Researcher: The target is a DUF167 domain-containing protein from a Candidatus Dojkabacteria bacterium, possibly just one domain of it.

Target sequence: MIINVKVTTRSRKSDVKVSDGVYLVSLKSLPFKNKANIELINTLSSYFNVSKSSIKILRGLKSRHKLVEIKQDDT

The starting design is a 71-residue minibinder: SNESKLKKRKKKLMKKQDNFMQKHDDFLDEIEAKGGDSPKDKKKIEKAEKSYDKKYEKFIKKYRAIFKALQ

Where does it sit?

Modeller: Two binder helices lie across the target's strands, around Asn4, Val22, Arg59, His65 and Leu67, and reach the loops carrying Asp20 and Lys62. All structures and outcomes here are computed predictions, not measurements. Each step edits the best binder so far, the parent.

Researcher: We begin with Asp25Tyr, Glu32Asp and Arg64Lys.

Modeller: On the target, Asp25 hydrogen-bonds to Gly60's backbone, Glu32 forms a salt bridge with Lys62, and the binder's Arg64 rests on Asp20. Computed binding goes down sharply, and no reliable pose emerges. Bulk at 25 or shorter reach at 32 might disturb the loop contacts, but the edits can't be separated.

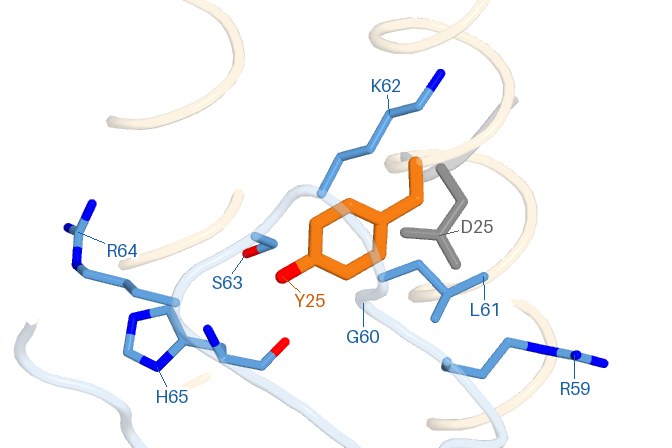
Asp25Tyr laid onto the parent's pose near target residues Arg59 to His65, with the old side chain gray, the new one orange and the target blue. Throughout, dashed lines are the polar contacts of just the one model drawn; some don't hold up in repeat predictions, and the text doesn't count them.

Researcher: What about Tyr63Phe?

Modeller: Tyr63, on the second helix, only grazes the target's Asn4. The variant scores far above the parent and replaces it. Phe63 nestles against target Gly21 and Val22, and the binder's Arg64 gains hydrogen bonds to target Ser19, though a few contacts elsewhere go. This patch probably prefers a ring with no hydroxyl to accommodate.

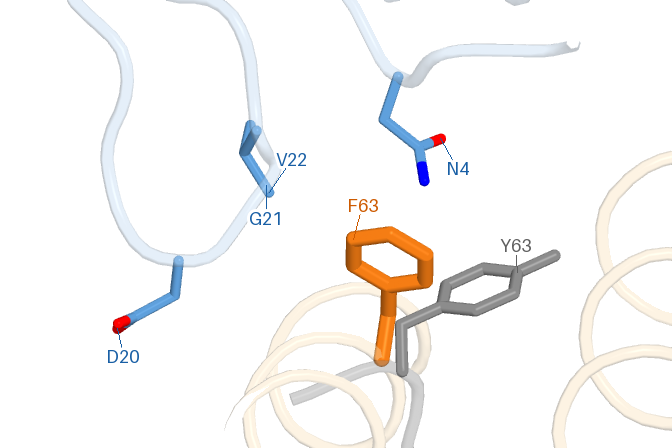
Tyr63Phe beside target Asn4, Asp20, Gly21 and Val22.

Researcher: Next, Leu28Phe with Phe63Arg.

Modeller: Leu28 leans on the target's Lys62, and Phe63 covers its Gly21 and Val22. Computed binding drops steeply, leaving no dependable pose. A charge on that nonpolar patch is a plausible cause, though the larger ring at 28 may contribute.

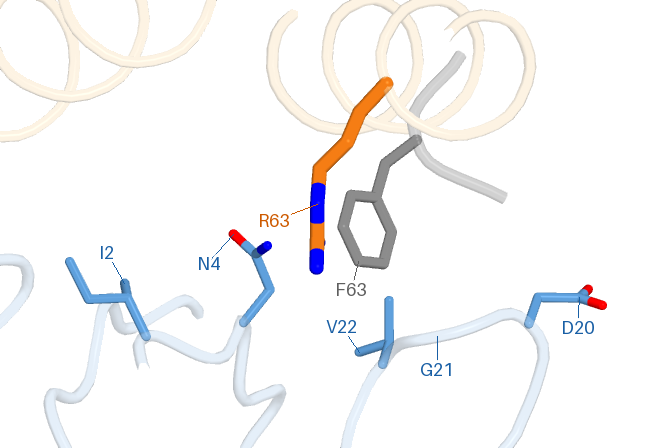
Phe63Arg with target Ile2, Asn4, Asp20, Gly21 and Val22.

Researcher: And Gln22Met?

Modeller: Gln22, on the first helix, lies against the target's Arg59 and hydrogen-bonds to it. The variant scores level with the parent, which stays. Methionine keeps the packing without the hydrogen bond, so that bond seems dispensable.

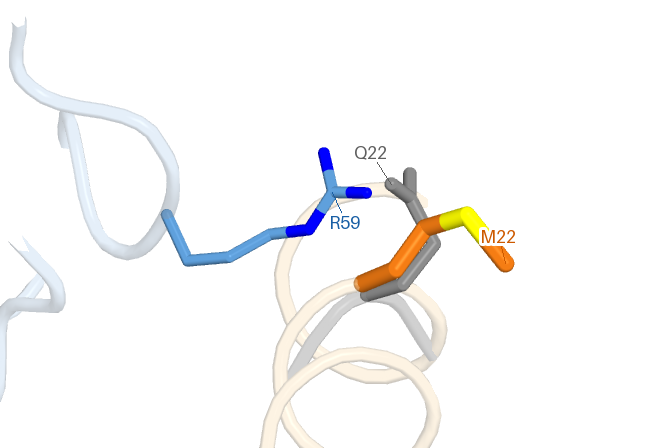
Gln22Met next to target Arg59.

Researcher: How do Phe63Tyr and Arg64Lys fare?

Modeller: Phe63 sits on target Gly21 and Val22. The binder's Arg64 touches Val22 too, hydrogen-bonds to Ser19 and pairs with Asp20. Computed binding goes down. Tyrosine keeps the packing and bonds to Gly21's backbone, while lysine loses the Ser19 bonds and the salt bridge. The earlier step makes the returning hydroxyl a suspect, but either edit could contribute.

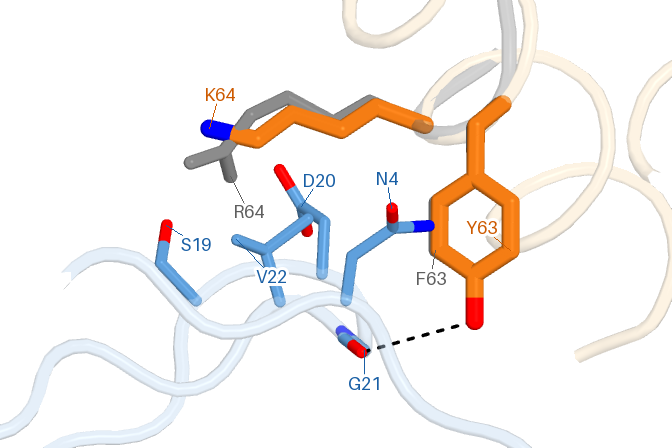
Phe63Tyr and Arg64Lys near target Asn4, Ser19, Asp20, Gly21 and Val22.

Researcher: Then Lys10Arg with Gln22Lys?

Modeller: Lys10 has no lasting contact, and Gln22 has its bond to target Arg59. Computed binding is about unchanged, so neither is kept. Arg10 also stays clear of the target, and Lys22 still lies along Arg59. Position 22 apparently tolerates even a like charge.

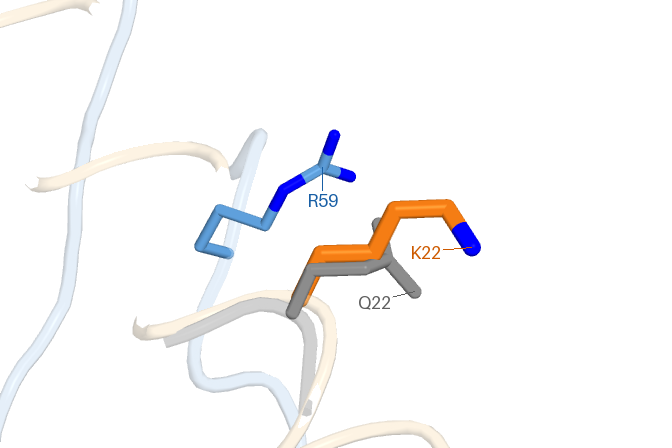
Gln22Lys alongside target Arg59.

Researcher: Take Gln17Gly, Asp25Ala and Asp29Asn.

Modeller: These first-helix residues hold, respectively, the target's Asn4, Gly60 backbone and Lys62. The variant scores far below the parent and has no trustworthy pose. Two negative charges vanish beside a basic loop, and glycine tends to loosen helices; any of these could matter.

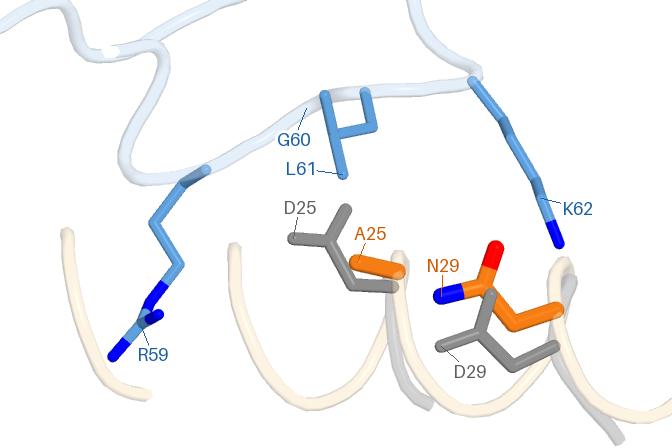
Asp25Ala and Asp29Asn laid onto the parent's pose beside target Arg59 to Lys62.

Researcher: What do Gln17Ile and Lys68Arg do?

Modeller: Gln17 hydrogen-bonds to target Asn4, and Lys68 forms a salt bridge with target Asp20. Computed binding goes up, and both edits carry forward. Ile17 now meets the target's Leu67, as does the binder's Asp18, while Arg68 keeps the bridge. The new hydrophobic pairing is a likely explanation, although arginine may help too.

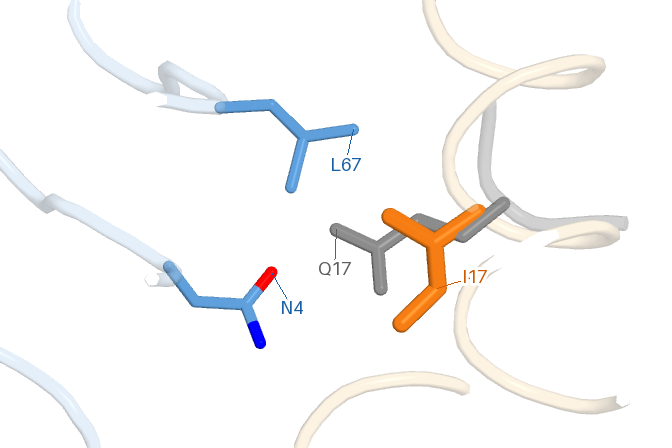
Gln17Ile with target Asn4 and Leu67.

Researcher: Now Tyr56Met and Phe67His.

Modeller: Tyr56 lies against the target's His65, and Phe67 against its Asp20 and Gly21. Computed binding goes down a long way. The binder adopts another pose, with Met56 on target Asn4 and His67 just brushing target Glu69. One or both original rings may help set the orientation.

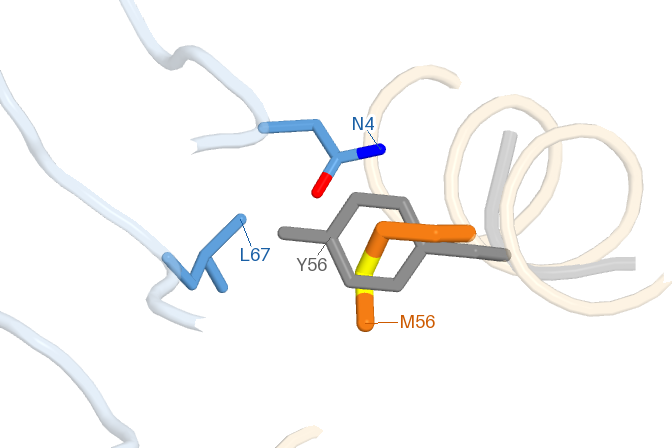
Tyr56Met near target Asn4 and Leu67, with the old binder laid onto the new pose.

Researcher: And Phe67His paired with Gln22Lys?

Modeller: In this parent, Gln22 simply rests on target Arg59, and Phe67 on target Asp20 and Gly21. The pair scores about even with the parent and is set aside. Both replacements keep those contacts, which points to Tyr56Met as the likelier trouble in the previous step.

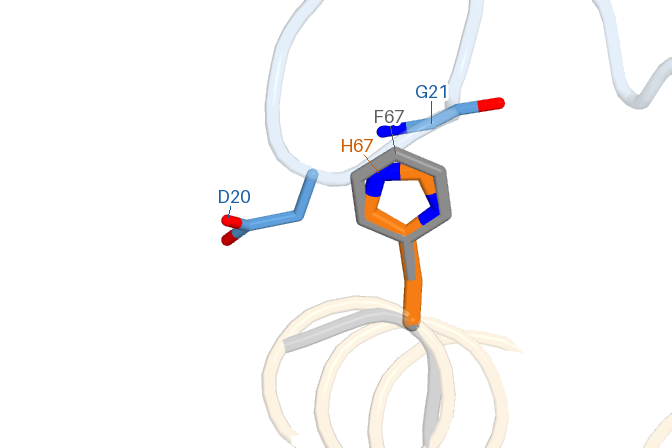
Phe67His against target Asp20 and Gly21.

Researcher: What happens with Ile60Leu?

Modeller: Ile60, on the second helix, touches the target's Asn4. The variant scores below the parent. Yet leucine reaches target Lys6 and Val22 as well, and the binder's Tyr56 gains a hydrogen bond to Asn4. The contacts don't explain the decline.

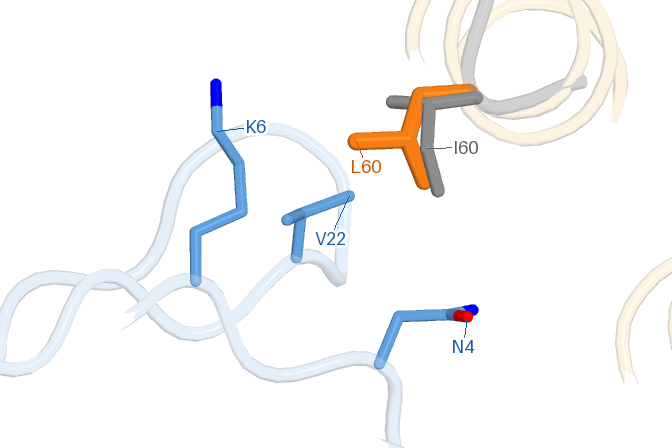
Ile60Leu among target Asn4, Lys6 and Val22.

Researcher: And Ile17Val?

Modeller: Ile17 presses against the target's Leu67. Computed binding goes down. Valine still reaches that leucine, but with one carbon fewer it presumably buries less nonpolar surface.

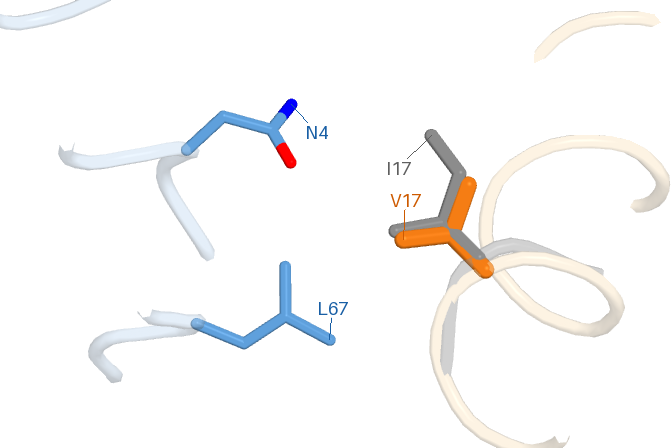
Ile17Val near target Asn4 and Leu67.

Researcher: How about Glu57Asp with Phe67His?

Modeller: Glu57 forms a salt bridge with target Lys6, and Phe67 covers target Asp20 and Gly21. Computed binding holds steady, and the parent stays. The shorter Asp57 loses its partner, while His67 keeps its packing and adds a hydrogen bond to Gly21's backbone. Either the bridge matters little or the new bond offsets it.

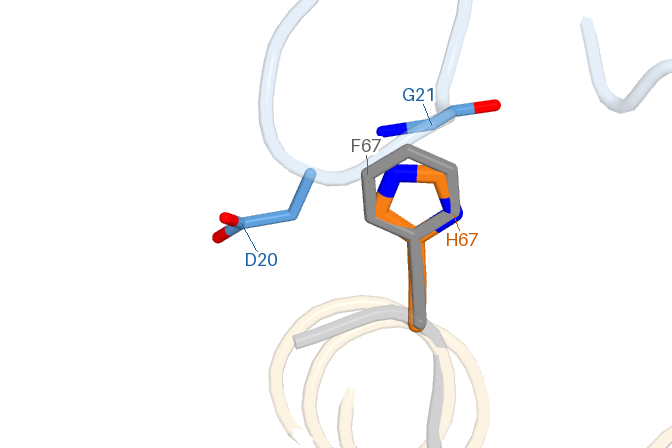
Phe67His beside target Asp20 and Gly21.

Researcher: Consider Leu28Phe, Glu32Ala and Phe67Leu.

Modeller: Leu28 and Glu32 both engage the target's Lys62, by packing and by charge, and Phe67 lies on its Asp20 and Gly21. This scores far below the parent. Neither Phe28 nor Ala32 stays in touch with the target, and the binder's new leucine touches only Gly21. Binder Glu57, Phe63 and Arg64 shed contacts too. Both ends of the interface seem to loosen, so no single edit can be blamed.

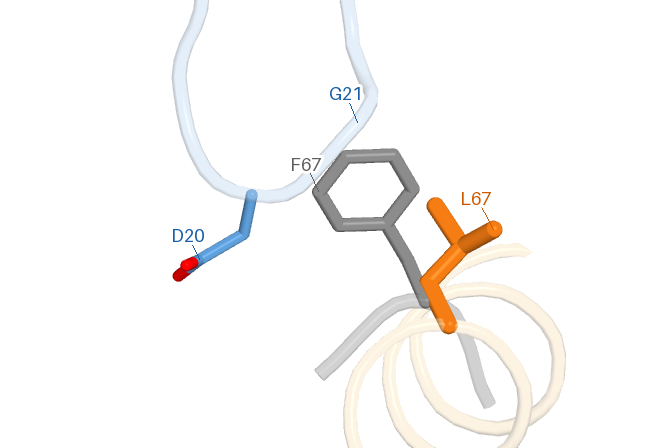
Phe67Leu with target Asp20 and Gly21.

Researcher: What does Phe67His do alone?

Modeller: It replaces the ring lying over target Asp20 and Gly21. Computed binding is essentially the same, and phenylalanine stays. Histidine covers the same residues, suggesting that either flat ring suits this loop. That strengthens the case against Tyr56Met.

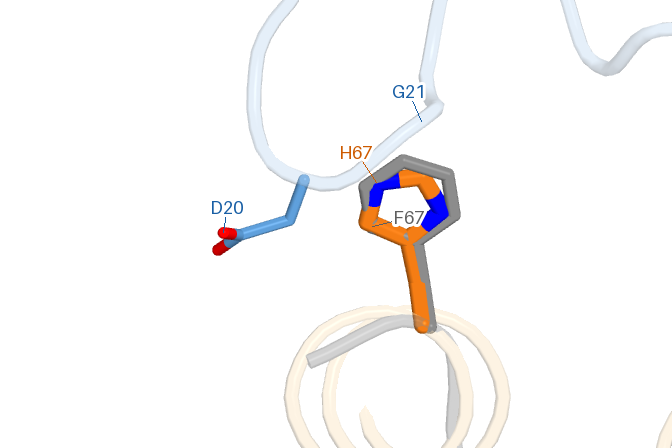
Phe67His over target Asp20 and Gly21.

Researcher: And Met21Ala, Ile60Leu and Arg64Lys together?

Modeller: Met21 spans the target's Arg59, His65, Lys66 and Leu67, and Ile60 touches its Asn4. The binder's Arg64 engages target Ser19, Asp20 and Val22. Computed binding goes up, and all three are kept.

Ala21 retains only Arg59, Leu60 adds Val22, and Lys64 rests on Asp20 and Val22 without arginine's polar bonds. Binder His24 and Glu49 gain hydrogen bonds to target Ser63, while Leu28 leaves target Lys62. Trimming methionine may let the helices settle differently. Ile60Leu scores lower alone, so context appears to matter, but no edit can take individual credit.

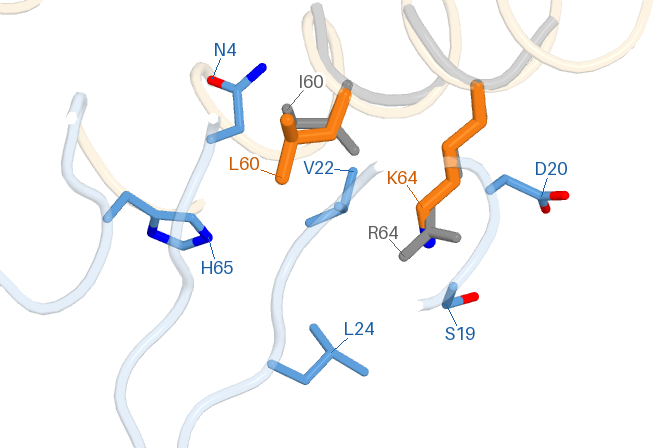
Ile60Leu and Arg64Lys with target Asn4, Ser19, Asp20, Val22, Leu24 and His65.

Researcher: Which design is best overall?

Modeller: That last one, which scores far above the start and has a confidently predicted interface. It carries Gln17Ile, Met21Ala, Ile60Leu, Tyr63Phe, Arg64Lys and Lys68Arg.

Final sequence: SNESKLKKRKKKLMKKIDNFAQKHDDFLDEIEAKGGDSPKDKKKIEKAEKSYDKKYEKFLKKFKAIFRALQ

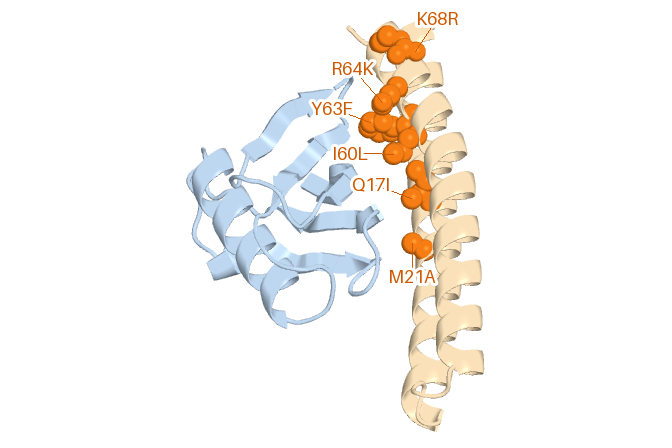
The final complex, with the target pale blue, the binder pale orange and side chains that differ from the start as orange spheres.

Researcher: So what does this target want from a binder?

Modeller: The predictions favor nonpolar packing flanked by complementary charges. The clearest preferences are phenylalanine at binder position 63, against target Gly21 and Val22, and isoleucine over valine at 17, against target Leu67. Tyr56 seems important against target His65, while position 67 accepts phenylalanine or histidine and position 22 is permissive.

The best design faces the target's basic residues with acids: Asp18 toward Arg59, Asp29 and Glu32 toward Lys62, Asp53 toward Arg64, and Glu57 toward Lys6. Binder Asp25 holds the target's Gly60 backbone, and binder Arg68 answers its Asp20. Alanine at 21, leucine at 60 and lysine at 64 are supported only as a set.

Avoid tyrosine at 63 and, on evidence from combined edits, arginine there, methionine at 56, phenylalanine at 28, and changes to the acids at 25, 29 and 32. Extra contacts alone don't guarantee better predicted binding.